The surface we are looking at belongs to a phage tail protein from Enterobacteriaceae, and it is rich in tyrosine. Helices, strands and loops present aromatic rings, with leucines and an arginine nearby, and our binder, a nanobody, lies across them.

Here is the target: MSYFYSPSRNAFYNSELKSDYYDALDAWPDDCIEVSDAVYQEFYLGYREGYKMVAGTDNQPSWEERPPLTHEEQVEQAEMMKQMRINEANNLINEKQWPSKLQLGRLNEMETTRFNAMLDYLELLENINVSDAPDIVWPLSPEV

And here is the starting nanobody: EVQLVESGGGLVQAGGSLRLSCVASGIRVDRSFLAWYRQPPGNERDWVATIQVDITYYADSVKGRFTVSRDNAKNTLYLQMNSLEPEDTATYYCWDAVAIIWGQGTLVTVSS

The predicted pose of the binder on its target:
Amino acid sequence: MSYFYSPSRNAFYNSELKSDYYDALDAWPDDCIEVSDAVYQEFYLGYREGYKMVAGTDNQPSWEERPPLTHEEQVEQAEMMKQMRINEANNLINEKQWPSKLQLGRLNEMETTRFNAMLDYLELLENINVSDAPDIVWPLSPEV
Amino acid sequence: EVQLVESGGGLVQAGGSLRLSCVASGIRVDRSFLAWYRQPPGNERDWVATIQVDITYYADSVKGRFTVSRDNAKNTLYLQMNSLEPEDTATYYCWDAVAIIWGQGTLVTVSS
Repeated sequence: MSYFYSPSRNAFYNSELKSDYYDALDAWPDDCIEVSDAVYQEFYLGYREGYKMVAGTDNQPSWEERPPLTHEEQVEQAEMMKQMRINEANNLINEKQWPSKLQLGRLNEMETTRFNAMLDYLELLENINVSDAPDIVWPLSPEV
Repeated sequence: EVQLVESGGGLVQAGGSLRLSCVASGIRVDRSFLAWYRQPPGNERDWVATIQVDITYYADSVKGRFTVSRDNAKNTLYLQMNSLEPEDTATYYCWDAVAIIWGQGTLVTVSS
């Protein structure tokens, strides 16, 4: 499979899906350039601390230096991490259908213990003050 | 490692609204081709909506009711679902068309 990059979109594409997905949406830009697997690994899957990816003057992806993260940006990243962990916990609770089982009297003793542990974990997450970033200690999920 | 984590699913009455989130890690949403799919119980996954950069695409069955968007600072993809109908009941998946990676899904149940 081959990876492509569009300088005008500053975005990546996968040729394996071209005919069946991108072309069906008329969503393959005319300026797509085939890029090496190394470019895909470095720029799509990777990052460079303190830099952002931009279209270079050679129409390849390149790294452009950015200012250091402000405290506000650190707080926003911490909020993102907090929300991701809350989302994972709520998805597990929903997938196990524990609230419905409790309401119908079908929640057994083991499930009750696990549900309480997940609720305690959610409470710990909700109590995290993201303004303490970057000095945050994340609780461990009981369902890992 | 690329990871997509959906959330926001649950039980909702017909005519109601939900907002789904998909938080990405290992990739950036601003340079990806991202989509929402859904799998109704006992059926195949169906395409719902796609976003790349500032361009959005919608399946006819959701056009006008669903809105896909993203927040680059939070590296998150959203699906705002309005005027929900029982036939919208499905597990909703976030998908990256570049890395060909699926999220784990979030269950949406719409009751009449």

Every structure and every effect on binding comes from computation, with nothing measured. Numbering is sequential along each chain, without an antibody scheme. Each design mutates the best one so far, which we call the parent sequence.

## Design 1: positions 27, 54 and 98

We begin with leucine in place of the binder's Ile27, isoleucine in place of Asp54 and leucine in place of Val98. Ile27 touches target Tyr44, and Asp54 forms a salt bridge with target Arg9. Val98, in CDR3, rests against target Phe12, Tyr13 and Tyr44, its backbone hydrogen-bonded to Asn14.

What these mutations do, basically, is sharply reduce predicted binding. No reliable pose emerges, so we cannot apportion the blame, and we keep the parent sequence.

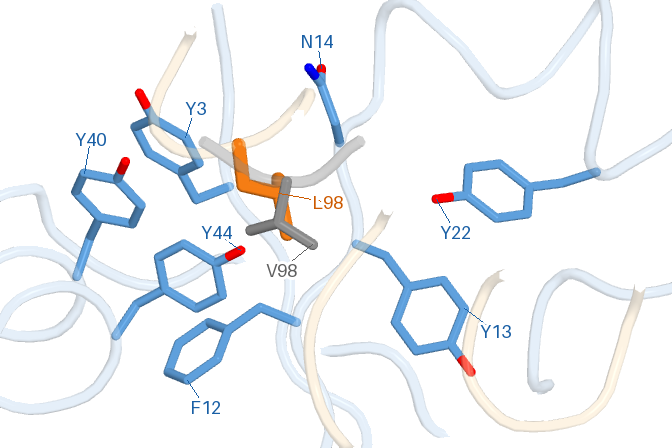
Leucine (orange) in place of Val98 (gray), with target residues in blue, including Phe12, Tyr13 and Tyr44. Each close-up shows one of several predicted models, with close polar atoms joined by dashes; some don't hold up in repeat predictions, and the text doesn't count them.

## Design 2: positions 32 and 98

Next come tryptophan in place of Ser32 and proline in place of Val98. Ser32, in CDR1, touches and hydrogen-bonds to target Tyr44, which Val98 also contacts.

As for this pair, the binder is predicted to hold the target far more loosely, with no dependable placement. Tryptophan may be too bulky, or proline may disturb the backbone bond to target Asn14.

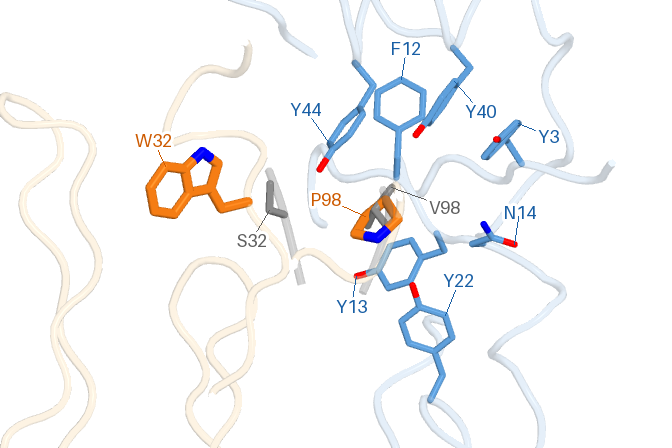
Tryptophan in place of Ser32 and proline in place of Val98, with target Phe12, Asn14 and Tyr44.

## Design 3: position 52

Now take proline in place of Gln52, a CDR2 residue that lies against target Tyr13 and hydrogen-bonds to it.

Here is the call: predicted binding is about flat, and the parent sequence stays. Proline makes no lasting target contact, while binder Arg31 gains contact with target Tyr44 and loses its bond to the Gly46 backbone. The glutamine's contacts seem dispensable here.

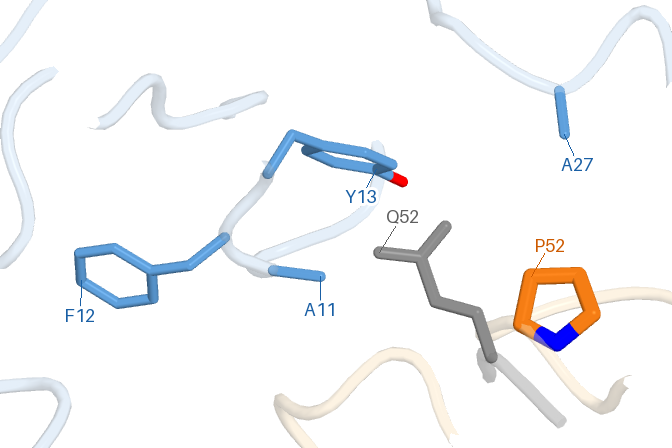
Proline in place of Gln52, with target Ala11, Phe12, Tyr13 and Ala27.

## Design 4: position 96

This design has threonine in place of Asp96, a CDR3 residue hydrogen-bonded to target Tyr44.

After this mutation, the binder is expected to show a large loss in affinity, and its pose becomes uncertain. A carboxylate is a good acceptor for a tyrosine hydroxyl, and neutral, branched threonine probably cannot stand in for it.

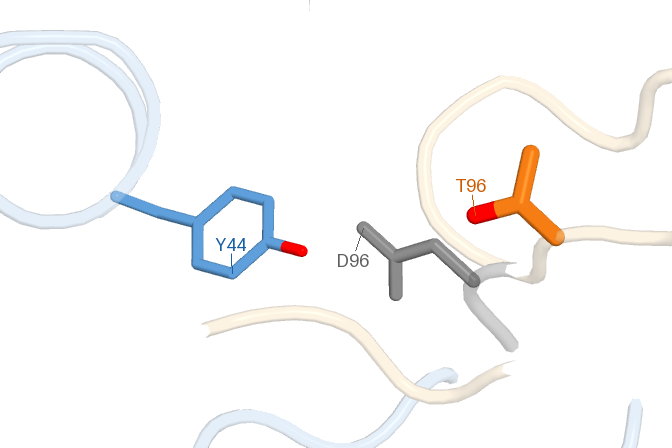
Threonine in place of Asp96, with target Tyr44.

## Design 5: positions 32, 52 and 98

We combine alanine in place of Ser32, proline in place of Gln52 and threonine in place of Val98. The serine bonds to target Tyr44, the glutamine to target Tyr13, and the valine touches both rings.

The modelled interface is plausibly much less stable, with no trustworthy pose. Since the proline alone is tolerated, suspicion falls on removing the serine's hydroxyl, putting polar threonine among aromatic rings, or both.

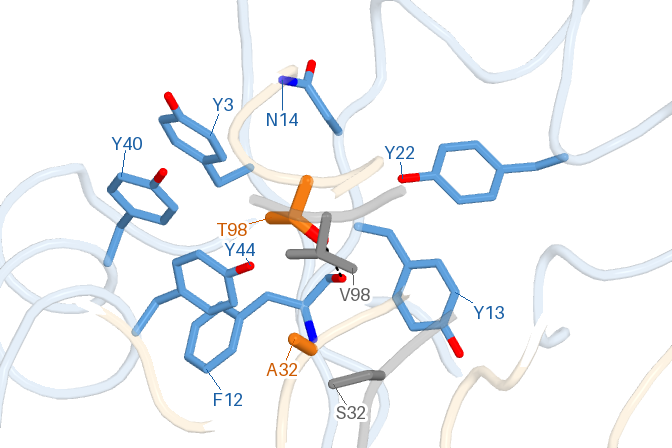
Alanine in place of Ser32 and threonine in place of Val98, with target Phe12, Tyr13 and Tyr44.

## Design 6: positions 57 and 97

Consider phenylalanine in place of Tyr57 and glutamine in place of Ala97. Tyr57, in CDR2, covers target Leu25 and Ala27. Ala97, in CDR3, sits against target Tyr21 and Tyr22, its backbone bonded to the latter.

After these mutations, the computed affinity is far lower, and the binder cannot be placed reliably. Glutamine may crowd the tyrosines, though the hydroxyl missing from position 57 could also matter.

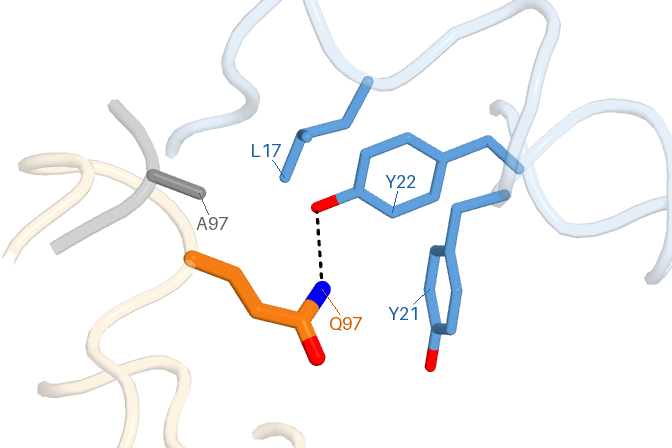
Glutamine in place of Ala97, with target Leu17, Tyr21 and Tyr22.

## Design 7: positions 50, 95 and 96

Here we have phenylalanine in place of Thr50, valine in place of Trp95 and leucine in place of Asp96. Thr50, in CDR2, bonds to target Tyr21 and touches Leu25. In CDR3, Trp95 covers target Leu17 and Tyr21, and Asp96 bonds to target Tyr44.

What this does, basically, is cut predicted binding severely, leaving no credible pose. Losing the aspartate might suffice, but the threonine's hydroxyl and a broad ring go too. The starting nanobody remains the parent sequence.

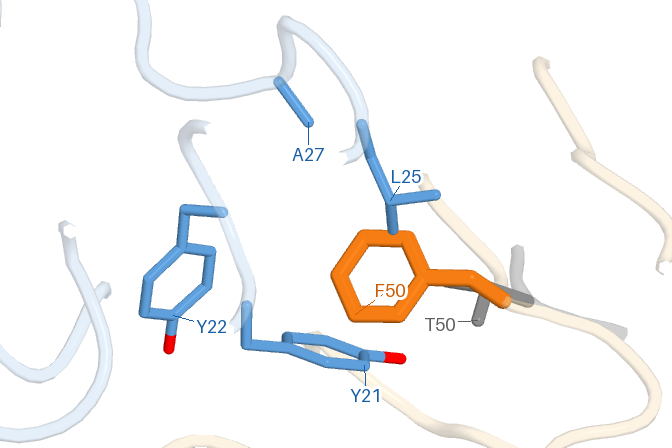
Phenylalanine in place of Thr50, laid onto the parent sequence's pose, with target Tyr21, Tyr22 and Leu25.

## Design 8: position 33

Now we have methionine in place of Phe33, whose ring reaches from CDR1 to target Tyr13, Tyr21, Tyr22, Leu25 and Ala27.

As for this mutation, the binder is predicted to bind more tightly, and this becomes the parent sequence. Methionine keeps target Tyr21, Tyr22 and Ala27, and binder Arg31 picks up target Tyr44. Although it touches less, a flexible chain may fit this space more comfortably than a rigid phenyl ring.

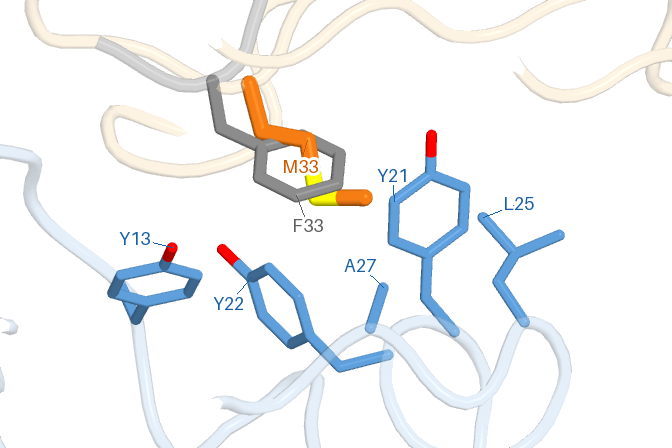
Methionine in place of Phe33, with target Tyr13, Tyr21, Tyr22, Leu25 and Ala27.

## Design 9: position 52

Next is histidine in place of Gln52, the hydrogen-bond partner of target Tyr13.

The call here is that computed binding is roughly flat, so glutamine stays. Histidine reproduces the bond and the packing, which may explain the tie. Binder Tyr57 lets go of target Ala27, and binder Lys74 of target Gln83, at little apparent cost.

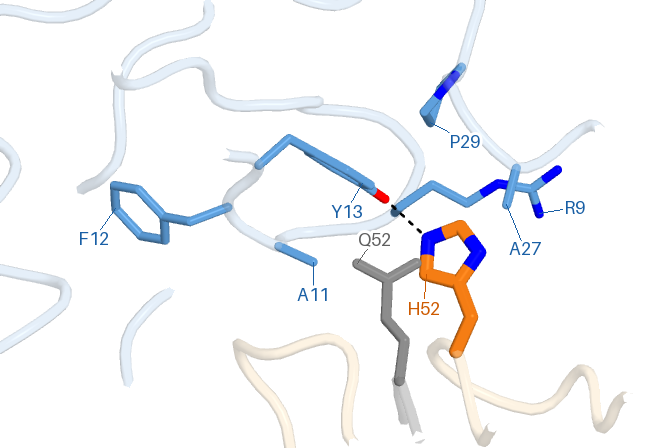
Histidine in place of Gln52, with target Arg9, Tyr13 and Ala27.

## Design 10: positions 31, 33 and 52

Take asparagine in place of Arg31, histidine in place of Met33 and aspartate in place of Gln52. Arg31, in CDR1, bonds to the target backbone at Phe12, Phe43 and Gly46 and touches target Tyr44 and Met53. Met33 meets target Tyr21, Tyr22 and Ala27, and Gln52 bonds to target Tyr13.

After these mutations, the binder is expected to show a gain in affinity, and all three carry forward. Asp52 keeps the target Tyr13 contacts and adds a salt bridge to Arg9, while His33 hydrogen-bonds to target Tyr21. Asn31 only grazes target Tyr44, but binder Arg28 takes over the bonds to target Phe43 and Gly46, and binder Ser25 bonds to target Asn91. The new charge pair may help, though no mutation is isolated here.

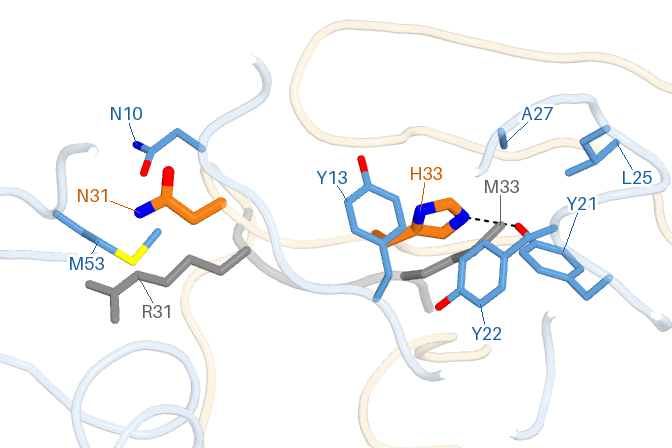
Asparagine in place of Arg31 and histidine in place of Met33, with target Tyr21, Tyr22 and Met53.

## Design 11: positions 27 and 100

We turn to arginine in place of Ile27 and phenylalanine in place of Ile100. Ile27, in CDR1, touches target Tyr44. Ile100, in CDR3, touches target Met1, Asn14, Glu16 and Leu17.

The predicted interface is plausibly far less stable. Arg27 bonds to target Tyr44, and Phe100 loses target Met1. Binder Asp30 gains a salt bridge to target Arg66, but the bonds to target Asn91 and Phe43 disappear. CDR1 may be shifting unfavorably, though the contacts do not explain so large a drop.

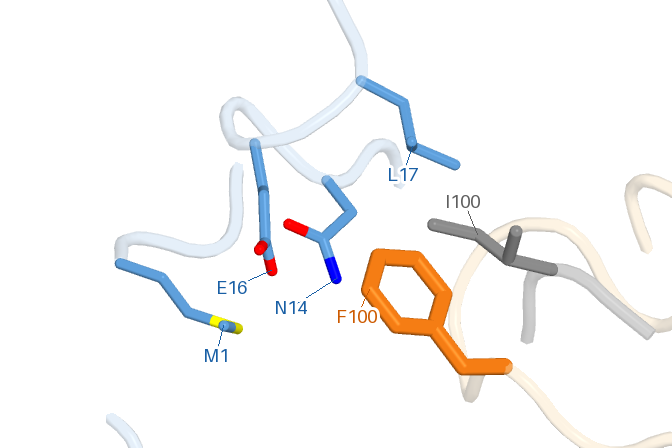
Phenylalanine in place of Ile100, with target Met1, Asn14, Glu16 and Leu17.

## Design 12: position 52

This time it is isoleucine in place of Asp52, which pairs with target Arg9 and bonds to Tyr13.

After this mutation, the predicted affinity is much lower. Isoleucine touches target Tyr22 instead, binder His33 loses target Tyr21, and binder Ala97 loses its bond to target Tyr22. Since proline is tolerated in an earlier background, the present interface may have come to depend on the salt bridge, or branched isoleucine may displace its neighbors.

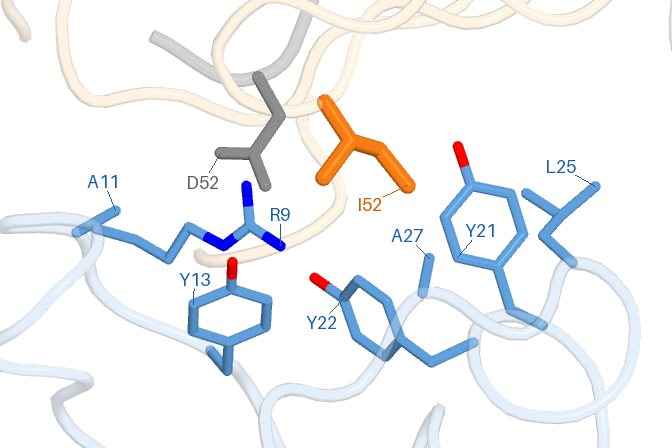
Isoleucine in place of Asp52, with target Arg9, Tyr13, Tyr21 and Tyr22.

## Design 13: position 96

Now comes serine in place of Asp96, which both touches and hydrogen-bonds to target Tyr44.

What serine does, basically, is reduce modelled binding. It only brushes that tyrosine, and binder Val98 loses contact with target Tyr3 and Tyr40. As with threonine, a short hydroxyl side chain seems a poor substitute for the carboxylate.

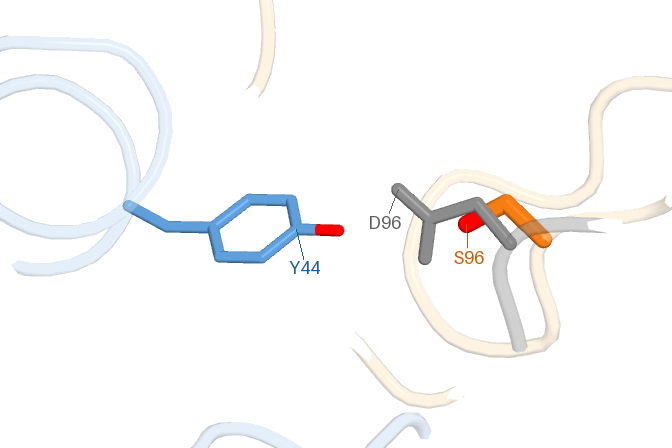
Serine in place of Asp96, with target Tyr44.

## Design 14: positions 33 and 98

Consider phenylalanine in place of His33 and isoleucine in place of Val98. His33 lies against target Tyr21 and Tyr22, bonding to the former, and Val98 sits among target Tyr3, Phe12, Tyr40 and Tyr44.

As for this pair, the binder is predicted to bind far more loosely, and neither mutation is kept. Both new side chains reach target Tyr13, but the histidine's hydrogen bond is gone, as is the bond from binder Ser25 to target Asn91. The added bulk may overfill the site.

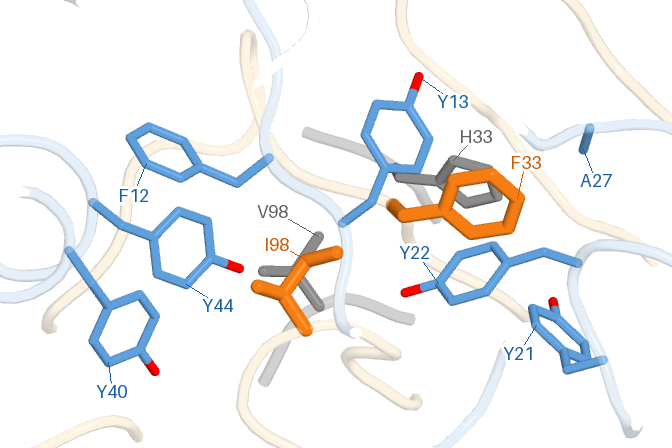
Phenylalanine in place of His33 and isoleucine in place of Val98, with target Tyr13, Tyr21 and Tyr44.

## Design 15: positions 33 and 97

Here we have methionine in place of His33 and proline in place of Ala97. Both old residues touch target Tyr21 and Tyr22, with histidine bonding to the first and the alanine backbone to the second.

Here is the call: predicted binding is up, and both mutations stay. Met33 contacts target Tyr13, Tyr21, Tyr22 and Ala27, and its backbone bonds to Tyr21. Pro97 keeps alanine's packing without the hydrogen bond. Binder Asn31 gains a backbone bond to target Phe12, and binder Ala35 reaches target Tyr21. Proline may stiffen CDR3 while methionine adapts to the rings, but we cannot separate their effects.

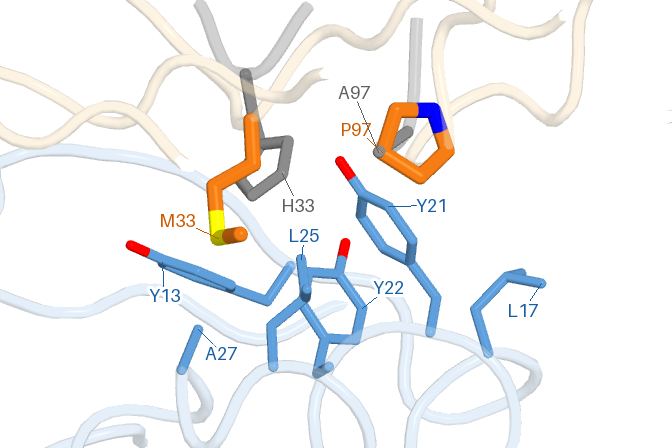
Methionine in place of His33 and proline in place of Ala97, with target Tyr13, Tyr21 and Tyr22.

## What the target wants

Design 15 is the best overall, with predicted binding far above the start. It carries asparagine in place of Arg31, methionine in place of Phe33, aspartate in place of Gln52 and proline in place of Ala97.

Here is its sequence: EVQLVESGGGLVQAGGSLRLSCVASGIRVDNSMLAWYRQPPGNERDWVATIDVDITYYADSVKGRFTVSRDNAKNTLYLQMNSLEPEDTATYYCWDPVAIIWGQGTLVTVSS

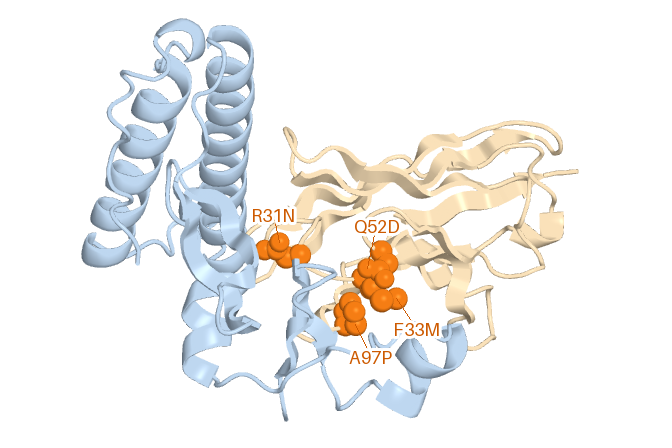
The whole final complex, with the target pale blue, the binder pale orange and side chains that differ from the start as orange spheres.

The predictions favor a binder that fits closely around the target's tyrosines and offers them hydrogen bonds. At target Tyr44, that means binder Asp96, accompanied by small Ser32 and compact, nonpolar Ile27 and Val98. Around target Tyr21 and Tyr22, it means flexible methionine at binder position 33 and proline or alanine at 97, with Thr50 and Trp95 alongside. Target Arg9 is best served by aspartate at binder position 52, while binder Arg28 and Asn31 hold the target's backbone.

The predictions argue against giving up the carboxylate at binder position 96, trading the one at 52 for isoleucine, or keeping phenylalanine at 33. They also counsel caution at 27, 32 and 98, although those positions change only alongside others. On this surface, they appear to favor a good fit over extra bulk.